Target: PIN domain-containing protein, from Bacteria (the chain shown may be one domain of it): MAKLRFIFDTNILVSAILIRLSKPDYAYKKAQELGQILFSDTTFAELKEILKRPKFDKYVLPETRIEFLNKLKLESESINIIETITICRDVKDNKFLELAVSGKADFIITGDNDLLILHPFRNIEIITINEFLNRFS
Starting binder, a nanobody, numbered sequentially along the chain: EVQLQASGGGLVQAGGSLRLSCAASRSVSTMRYSGWYRQAPGKQRELVASILGSGRKYYPDSVKGRFAISRDNAENTVYLQMNSLKPEDTAVYYCNTIDSRGRLFWGQGTQVTVSS

A model of the two together, with the target as the first chain:
């Protein structure tokens, strides 16, 4: 059984927990069926920091967001970064390329045009949620 | 390392057909993913067909019903059958594959030109 290796940008994962039955929610669940989601310490820390914000309390209880983070940590593969990458216009996006190269990702799923314009990047495809859902649903 | 050889491009009149081949140096029966892409001058490379290790196939609407992807394990080859070709199908066509270890390989492009 072929197992694909995926990276989701942080905003997609935030949307997945906040809005059930949304396209981000379906994409997250589909990726778990097809293979493995990857994180680095840096990308997981970004997700954790965002999901701690009180403004999300009106959408999802803090306890539920913590449970999501714990489950995601257990189900995902943690990757040690072995290469520095500095090609993104937005410096904060470099961490997704570093994760993808070090973790041998097959796909980065993102809505960020600064990442999308780099497709294809070395051995990694960079595609939108819509492209992901169209290919893999 | 997998070597990919893409071939079968050429000049064809609108309404015609071509079959592109992407021959692999190793078995295609164990590949996680194979895809055909195209890039016209001044445009981004776009997917036109893919096939998963499971055999599940995908086509974007622009080519659905006209293009067909397949694998031939005996020939270690992934094919793209292109029918009812239109001038807007003119592009360099590329294949890729992801092997069982997650290594992505690209073939050299083959030019397809569709004249009106």
Every structure here is computed, and each reported effect on binding comes from a computational interface score, not from an experiment.

## Candidate 1: R32→W/Y33→R

Both replacements sit in CDR1. In the incumbent, binder R32 lies against target A2, K3 and L4, hydrogen-bonds to the backbone of K3 and forms a salt bridge with D106. Binder Y33 packs on target F107 and hydrogen-bonds to R135. The pair is expected to hurt binding, and the incumbent stays. Neither new side chain is placed reliably. A likely reason is charge: W32 cannot pair with D106, while R33 brings a positive charge towards R135.

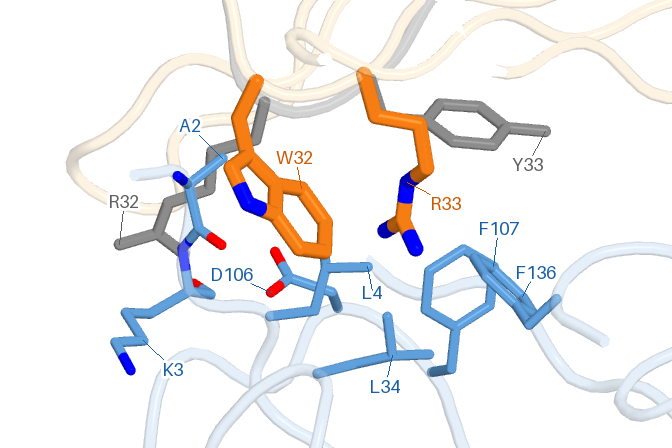
R32→W/Y33→R laid onto the earlier pose, near target residues K3, D106 and F107, with old side chains gray, new ones orange and the target's residues blue. Dashes in these pictures mark polar contacts in a single prediction; the text follows the consensus of the predictions, so the two can differ.

## Candidate 2: R56→G/L104→V

Binder R56, in CDR2, packs on target F136 and S137 and hydrogen-bonds to the backbone of S137. Binder L104, in CDR3, packs on target N123. Together the replacements are predicted to weaken binding, so the incumbent is kept. The model settles on no dependable position for either one. Glycine has no side chain with which to replace the arginine's contacts, which probably contributes, but the pair does not show how much V104 matters.

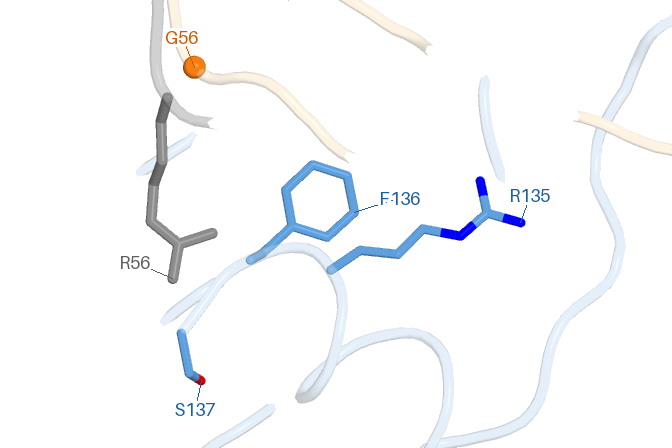
R56→G, with target residues R135, F136 and S137.

## Candidate 3: Y33→D/I98→L

Y33 still packs on target F107 and hydrogen-bonds to R135. Binder I98, in CDR3, packs on target D106. Changing both is expected to hurt, and the incumbent remains in place. The new side chains have no trustworthy placement. Aspartate has a charge that could suit R135, but it lacks an aromatic ring to set against F107, which may be the greater loss. The share due to L98 is unknown.

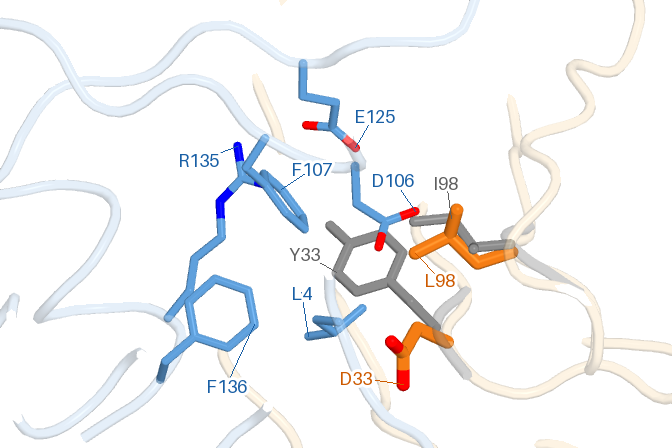
Y33→D/I98→L laid onto the earlier pose, near target residues D106, F107 and R135.

## Candidate 4: T30→S/L104→R

Binder T30, in CDR1, has no steady contact with the target. L104, in CDR3, packs on target N123. This pair is expected to help, and both replacements are carried forward. S30 also stays clear of the target. R104 hydrogen-bonds to the backbone of target D106 and N123, packs on N123 and E125, and forms a salt bridge with E125. Elsewhere, binder R56 no longer packs on F136, and binder N96 loses its hydrogen bond to E125. The contacts suggest that a positive charge beside the acidic E125 brings the benefit, although the two replacements are not tested apart.

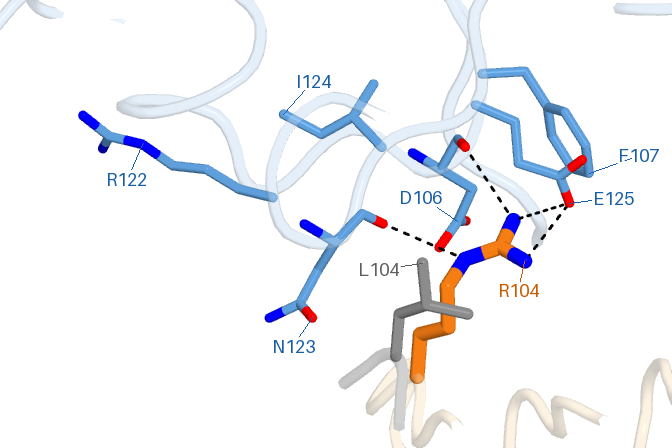
L104→R, with target residues D106, N123 and E125.

## Candidate 5: R32→K/I98→M

In the incumbent, R32 contacts target A2, K3 and L4 and pairs with D106, while I98 packs on D106. The pair is predicted to hurt binding badly, and the incumbent holds. Neither replacement has a confident position. Lysine keeps the positive charge, so charge alone does not seem to be enough at position 32. Lysine also has fewer hydrogen-bonding groups than arginine, a plausible part of the loss, with M98 an equally open suspect.

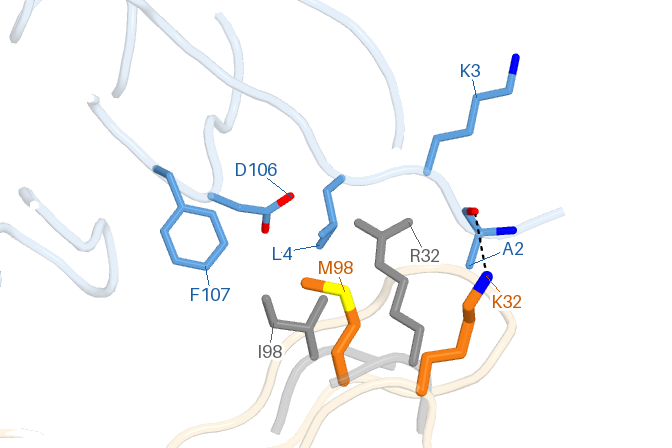
R32→K/I98→M, with target residues K3, L4 and D106.

## Candidate 6: Y33→L/R56→L

Y33 now packs on both target F107 and F136 and hydrogen-bonds to R135. R56 packs on target S137 and hydrogen-bonds to its backbone. With leucine at both positions, binding is expected to suffer, and the incumbent is retained. The model cannot place either leucine with confidence. Leucine is greasy but cannot hydrogen-bond through its side chain, so the polar contacts with R135 and S137 have no substitute.

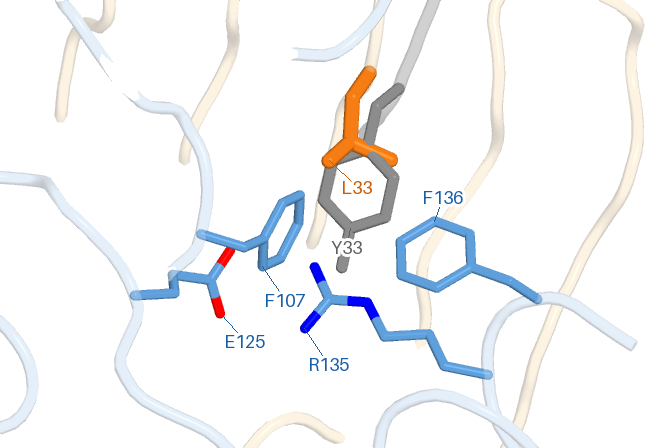
Y33→L, with target residues F107, R135 and F136.

## Candidate 7: Y33→T/S100→T

Y33 has the same contacts with target F107, F136 and R135. Binder S100, in CDR3, makes only a marginal contact with target A2. The combination is expected to hurt a great deal, and the incumbent goes unchanged. No reliable pose emerges for either threonine. T33 keeps a hydroxyl but loses the aromatic ring, which is probably what the two phenylalanines miss. S100 has little contact to lose.

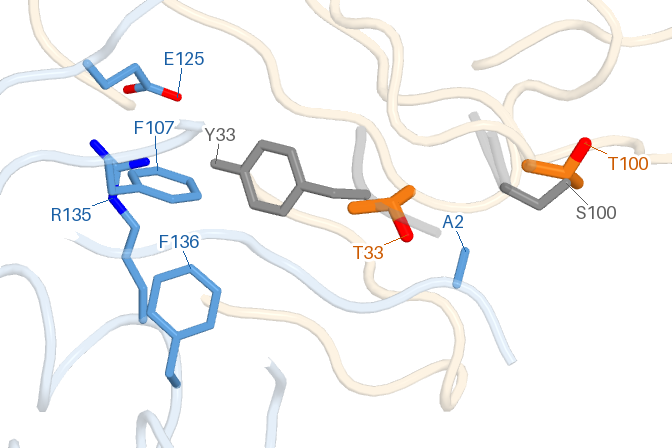
Y33→T/S100→T laid onto the earlier pose, near target residues A2, F107 and F136.

## Candidate 8: Y58→W/R101→T

Binder Y58, in CDR2, packs on target N134 and R135. Binder R101, in CDR3, has no steady contact. A large loss of binding is predicted, so the incumbent stands. Neither new side chain is positioned dependably. Tryptophan is aromatic too, but it is bulkier and lacks tyrosine's hydroxyl, so it may fit poorly beside N134 and R135. The contacts say nothing about T101.

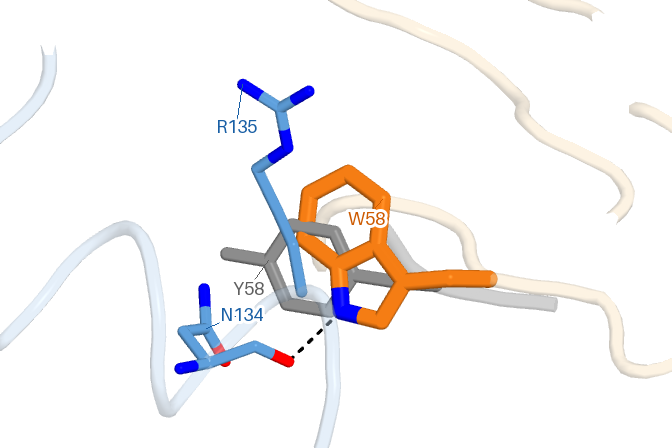
Y58→W, with target residues N134 and R135.

## Candidate 9: Y58→L

This single replacement removes the tyrosine that packs on target N134 and R135. It is expected to hurt severely, and the incumbent keeps Y58. L58 has no confident placement. With nothing else changed, the predicted loss belongs to this position. Leucine offers neither an aromatic ring nor a polar group to the two polar target residues, a likely reason for the drop.

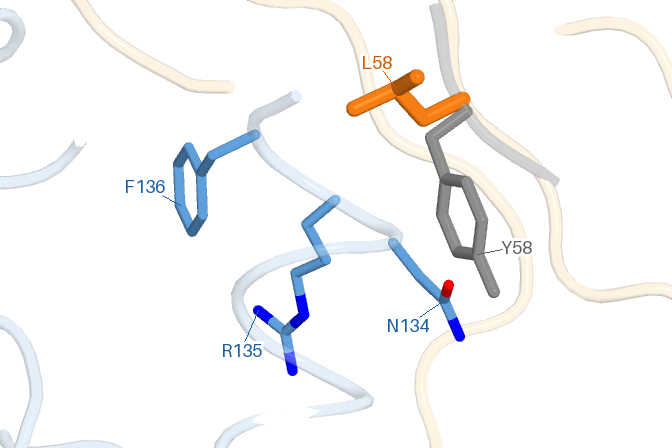
Y58→L laid onto the earlier pose, near target residues N134, R135 and F136.

## Candidate 10: L52→G

Binder L52, in CDR2, packs on target F136. Replacing it alone is predicted to cost much of the binding, and the incumbent is unchanged. The model offers no firm pose for G52. Glycine leaves F136 without a hydrophobic partner at this position, which probably accounts for at least part of the effect.

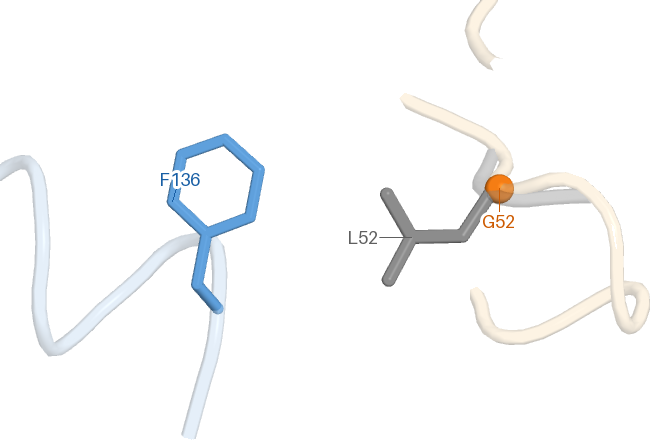
L52→G laid onto the earlier pose, near target residue F136.

## Candidate 11: S34→N/N96→R

Binder S34, in CDR1, has no steady contact with the target. Binder N96, in CDR3, makes only slight contact with target E125. The pair is expected to help greatly, and both replacements join the incumbent. N34 still makes no steady contact. R96 forms a salt bridge with E125, packs on it, and hydrogen-bonds to the backbone of D106 and N123. Binder R104 gives up those same two backbone hydrogen bonds and its packing on E125, while framework residue Q44 gains packing on target H119. The contacts favor R96 as the source of the gain, since its charge suits E125, but N34 is not tested separately.

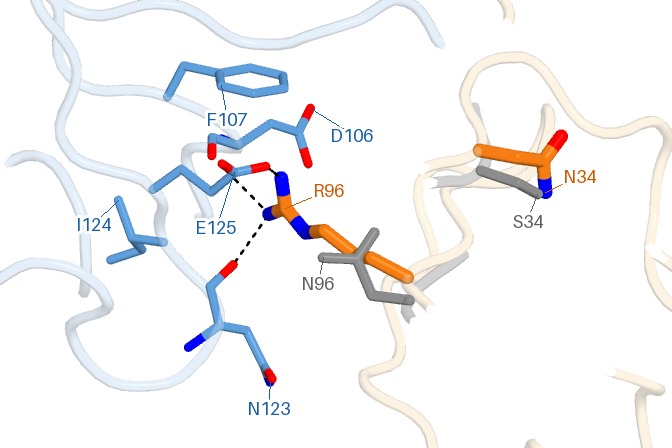
N96→R/S34→N, with target residues D106, N123 and E125.

## Candidate 12: R96→K

R96 now holds the salt bridge with target E125 and the hydrogen bonds to the backbone of D106 and N123. Lysine in its place is predicted to hurt strongly, so arginine stays in the incumbent. K96 keeps the salt bridge but loses both backbone hydrogen bonds. Elsewhere, Y33 stops packing on F107 and Y37 loses a hydrogen bond to R135. Lysine's smaller hydrogen-bonding capacity is the likely cause.

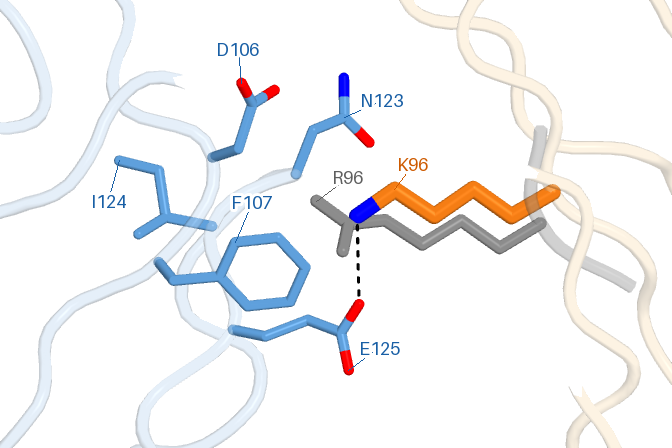
R96→K, with target residues D106, N123 and E125.

## Candidate 13: L52→Y/Y58→T

L52 packs on target F136, and Y58 packs on N134 and R135. Changing both is expected to do heavy damage, and the incumbent persists. Neither replacement is modelled in a settled position. T58 is small and has no ring to cover N134 and R135, which may explain some of the loss. Whether Y52 helps or harms by itself remains unknown.

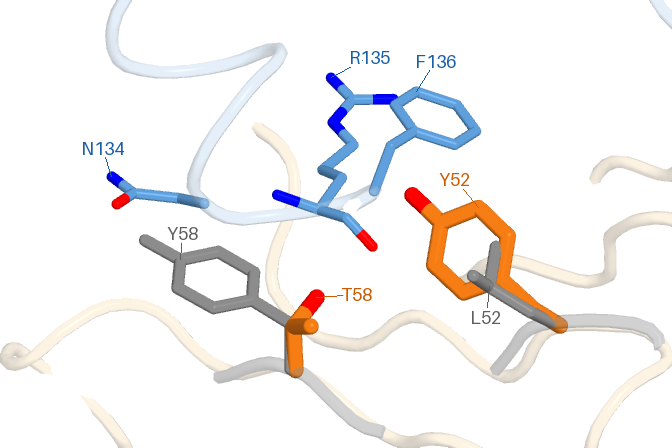
L52→Y/Y58→T laid onto the earlier pose, near target residues N134, R135 and F136.

## Candidate 14: R104→F

In the incumbent, R104 packs on target K104 and N123, hydrogen-bonds to the backbone of K104 and forms a salt bridge with D106. Phenylalanine here is expected to help, and it is carried forward. F104 makes a hydrogen bond to N123 through its own backbone. Binder Y58 gains a hydrogen bond to N134, while Q44 loses its packing on H119. Taking a positive charge away from the target's lysine may ease some repulsion, but the listed contacts do not fully explain the gain.

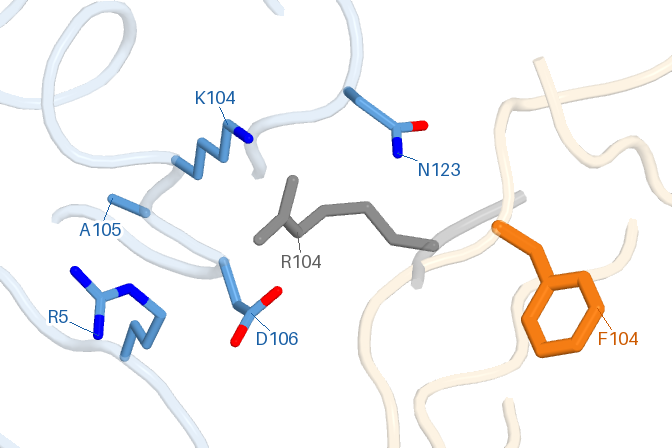
R104→F, with target residues K104, D106 and N123.

## Candidate 15: S50→R/R56→T

Binder S50, in CDR2, makes slight contact with target R135. R56 packs on target S137 and hydrogen-bonds to its backbone. The two replacements are predicted to hurt badly, and the incumbent is kept. Neither has a dependable pose. R50 would bring a positive charge near the positive R135, and T56 is shorter than arginine. Either could contribute to the loss.

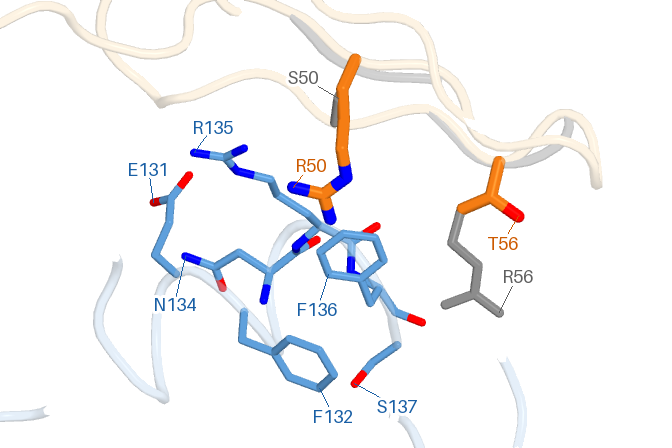
R56→T/S50→R laid onto the earlier pose, near target residues R135, F136 and S137.

## Candidate 16: I98→L

I98 now packs on target L4 and D106. Replacing it alone is expected to hurt severely, and isoleucine remains in the incumbent. L98 cannot be placed with confidence. The two side chains are equally greasy and have the same number of atoms, so the difference probably lies in shape. The contacts do not show more than that.

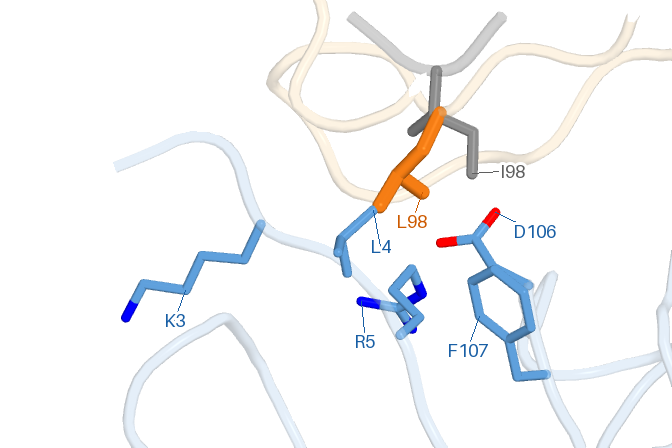
I98→L laid onto the earlier pose, near target residues L4 and D106.

## Candidate 17: R96→K

This replacement returns, now with F104 in the incumbent. R96 forms salt bridges with both target D106 and E125, packs on both, and hydrogen-bonds to the backbone of D106 and N123. Once more, a large loss is predicted, and R96 stays. K96 retains only the salt bridge with E125. Binder W106 gains a hydrogen bond to N123, but R32, Y33 and Y37 each lose a contact. Lysine again seems unable to match arginine's several polar contacts.

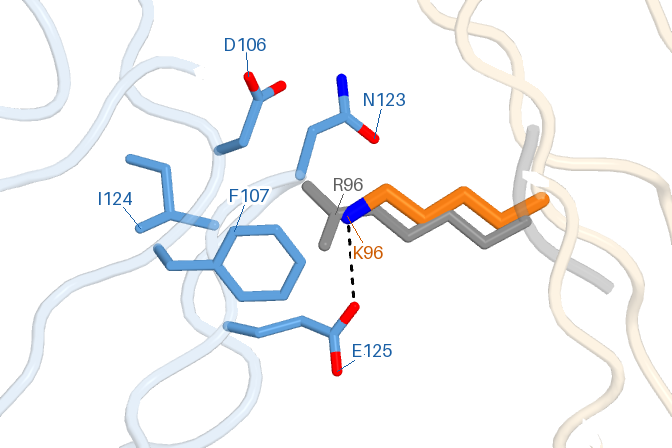
R96→K in the F104 background, with target residues D106, N123 and E125.

## Candidate 18: R103→H

Binder R103, in CDR3, forms a salt bridge with target D106 but also lies close to the like-charged R5. Histidine is expected to make almost no difference, and the incumbent is left as it is. H103 packs on target N123 and hydrogen-bonds to it, while Y58 loses its hydrogen bond to N134. Losing the salt bridge may be offset by the new contacts and by less repulsion from R5.

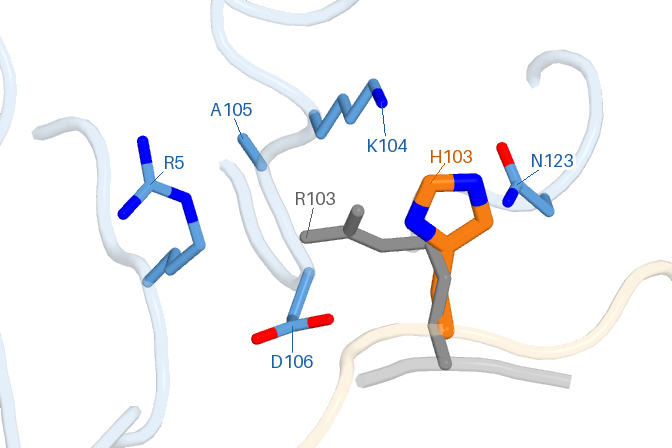
R103→H, with target residues R5, D106 and N123.

## Overall best

The overall best is candidate 14, which carries T30→S, S34→N, N96→R and L104→F relative to the start. It is expected to bind far better than the starting design.

Final binder: EVQLQASGGGLVQAGGSLRLSCAASRSVSSMRYNGWYRQAPGKQRELVASILGSGRKYYPDSVKGRFAISRDNAENTVYLQMNSLKPEDTAVYYCRTIDSRGRFFWGQGTQVTVSS

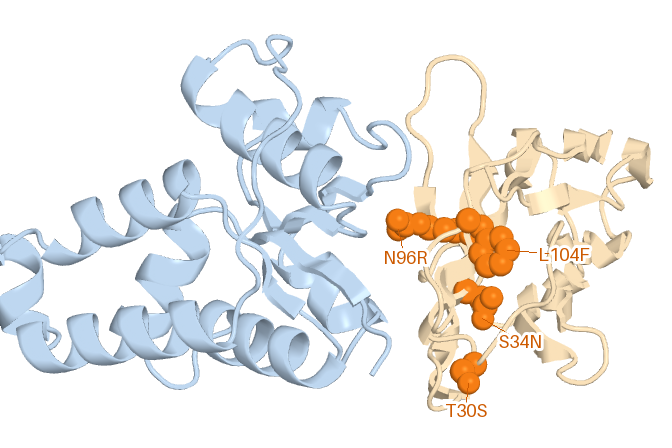
The whole final complex, with the target pale blue, the binder pale orange and the side chains that differ from the start shown as orange spheres.

## What this target wants from a binder

The predictions favor arginine at binder position 96, where it can reach target E125, D106 and the backbone of N123. Lysine there is predicted to be much worse in both backgrounds tried, so positive charge alone is not enough.

Single replacements also support tyrosine at 58, beside target N134 and R135, leucine at 52, against F136, and isoleucine at 98, near L4 and D106. Avoid leucine at 58, glycine at 52 and leucine at 98.

Y33, which meets F107, F136 and R135, appears to need both its ring and its hydroxyl. R32, near the target's first residues, and R56, at S137, also look worth keeping. The evidence for these three is weaker, because every replacement there came with another.

Position 104 depends on its surroundings. Arginine looks useful before R96 is present, though it arrived with S30, and phenylalanine is favored once R96 is in place. Position 103 tolerates arginine or histidine. S30 and N34 touch nothing steadily, and their own effects remain unknown.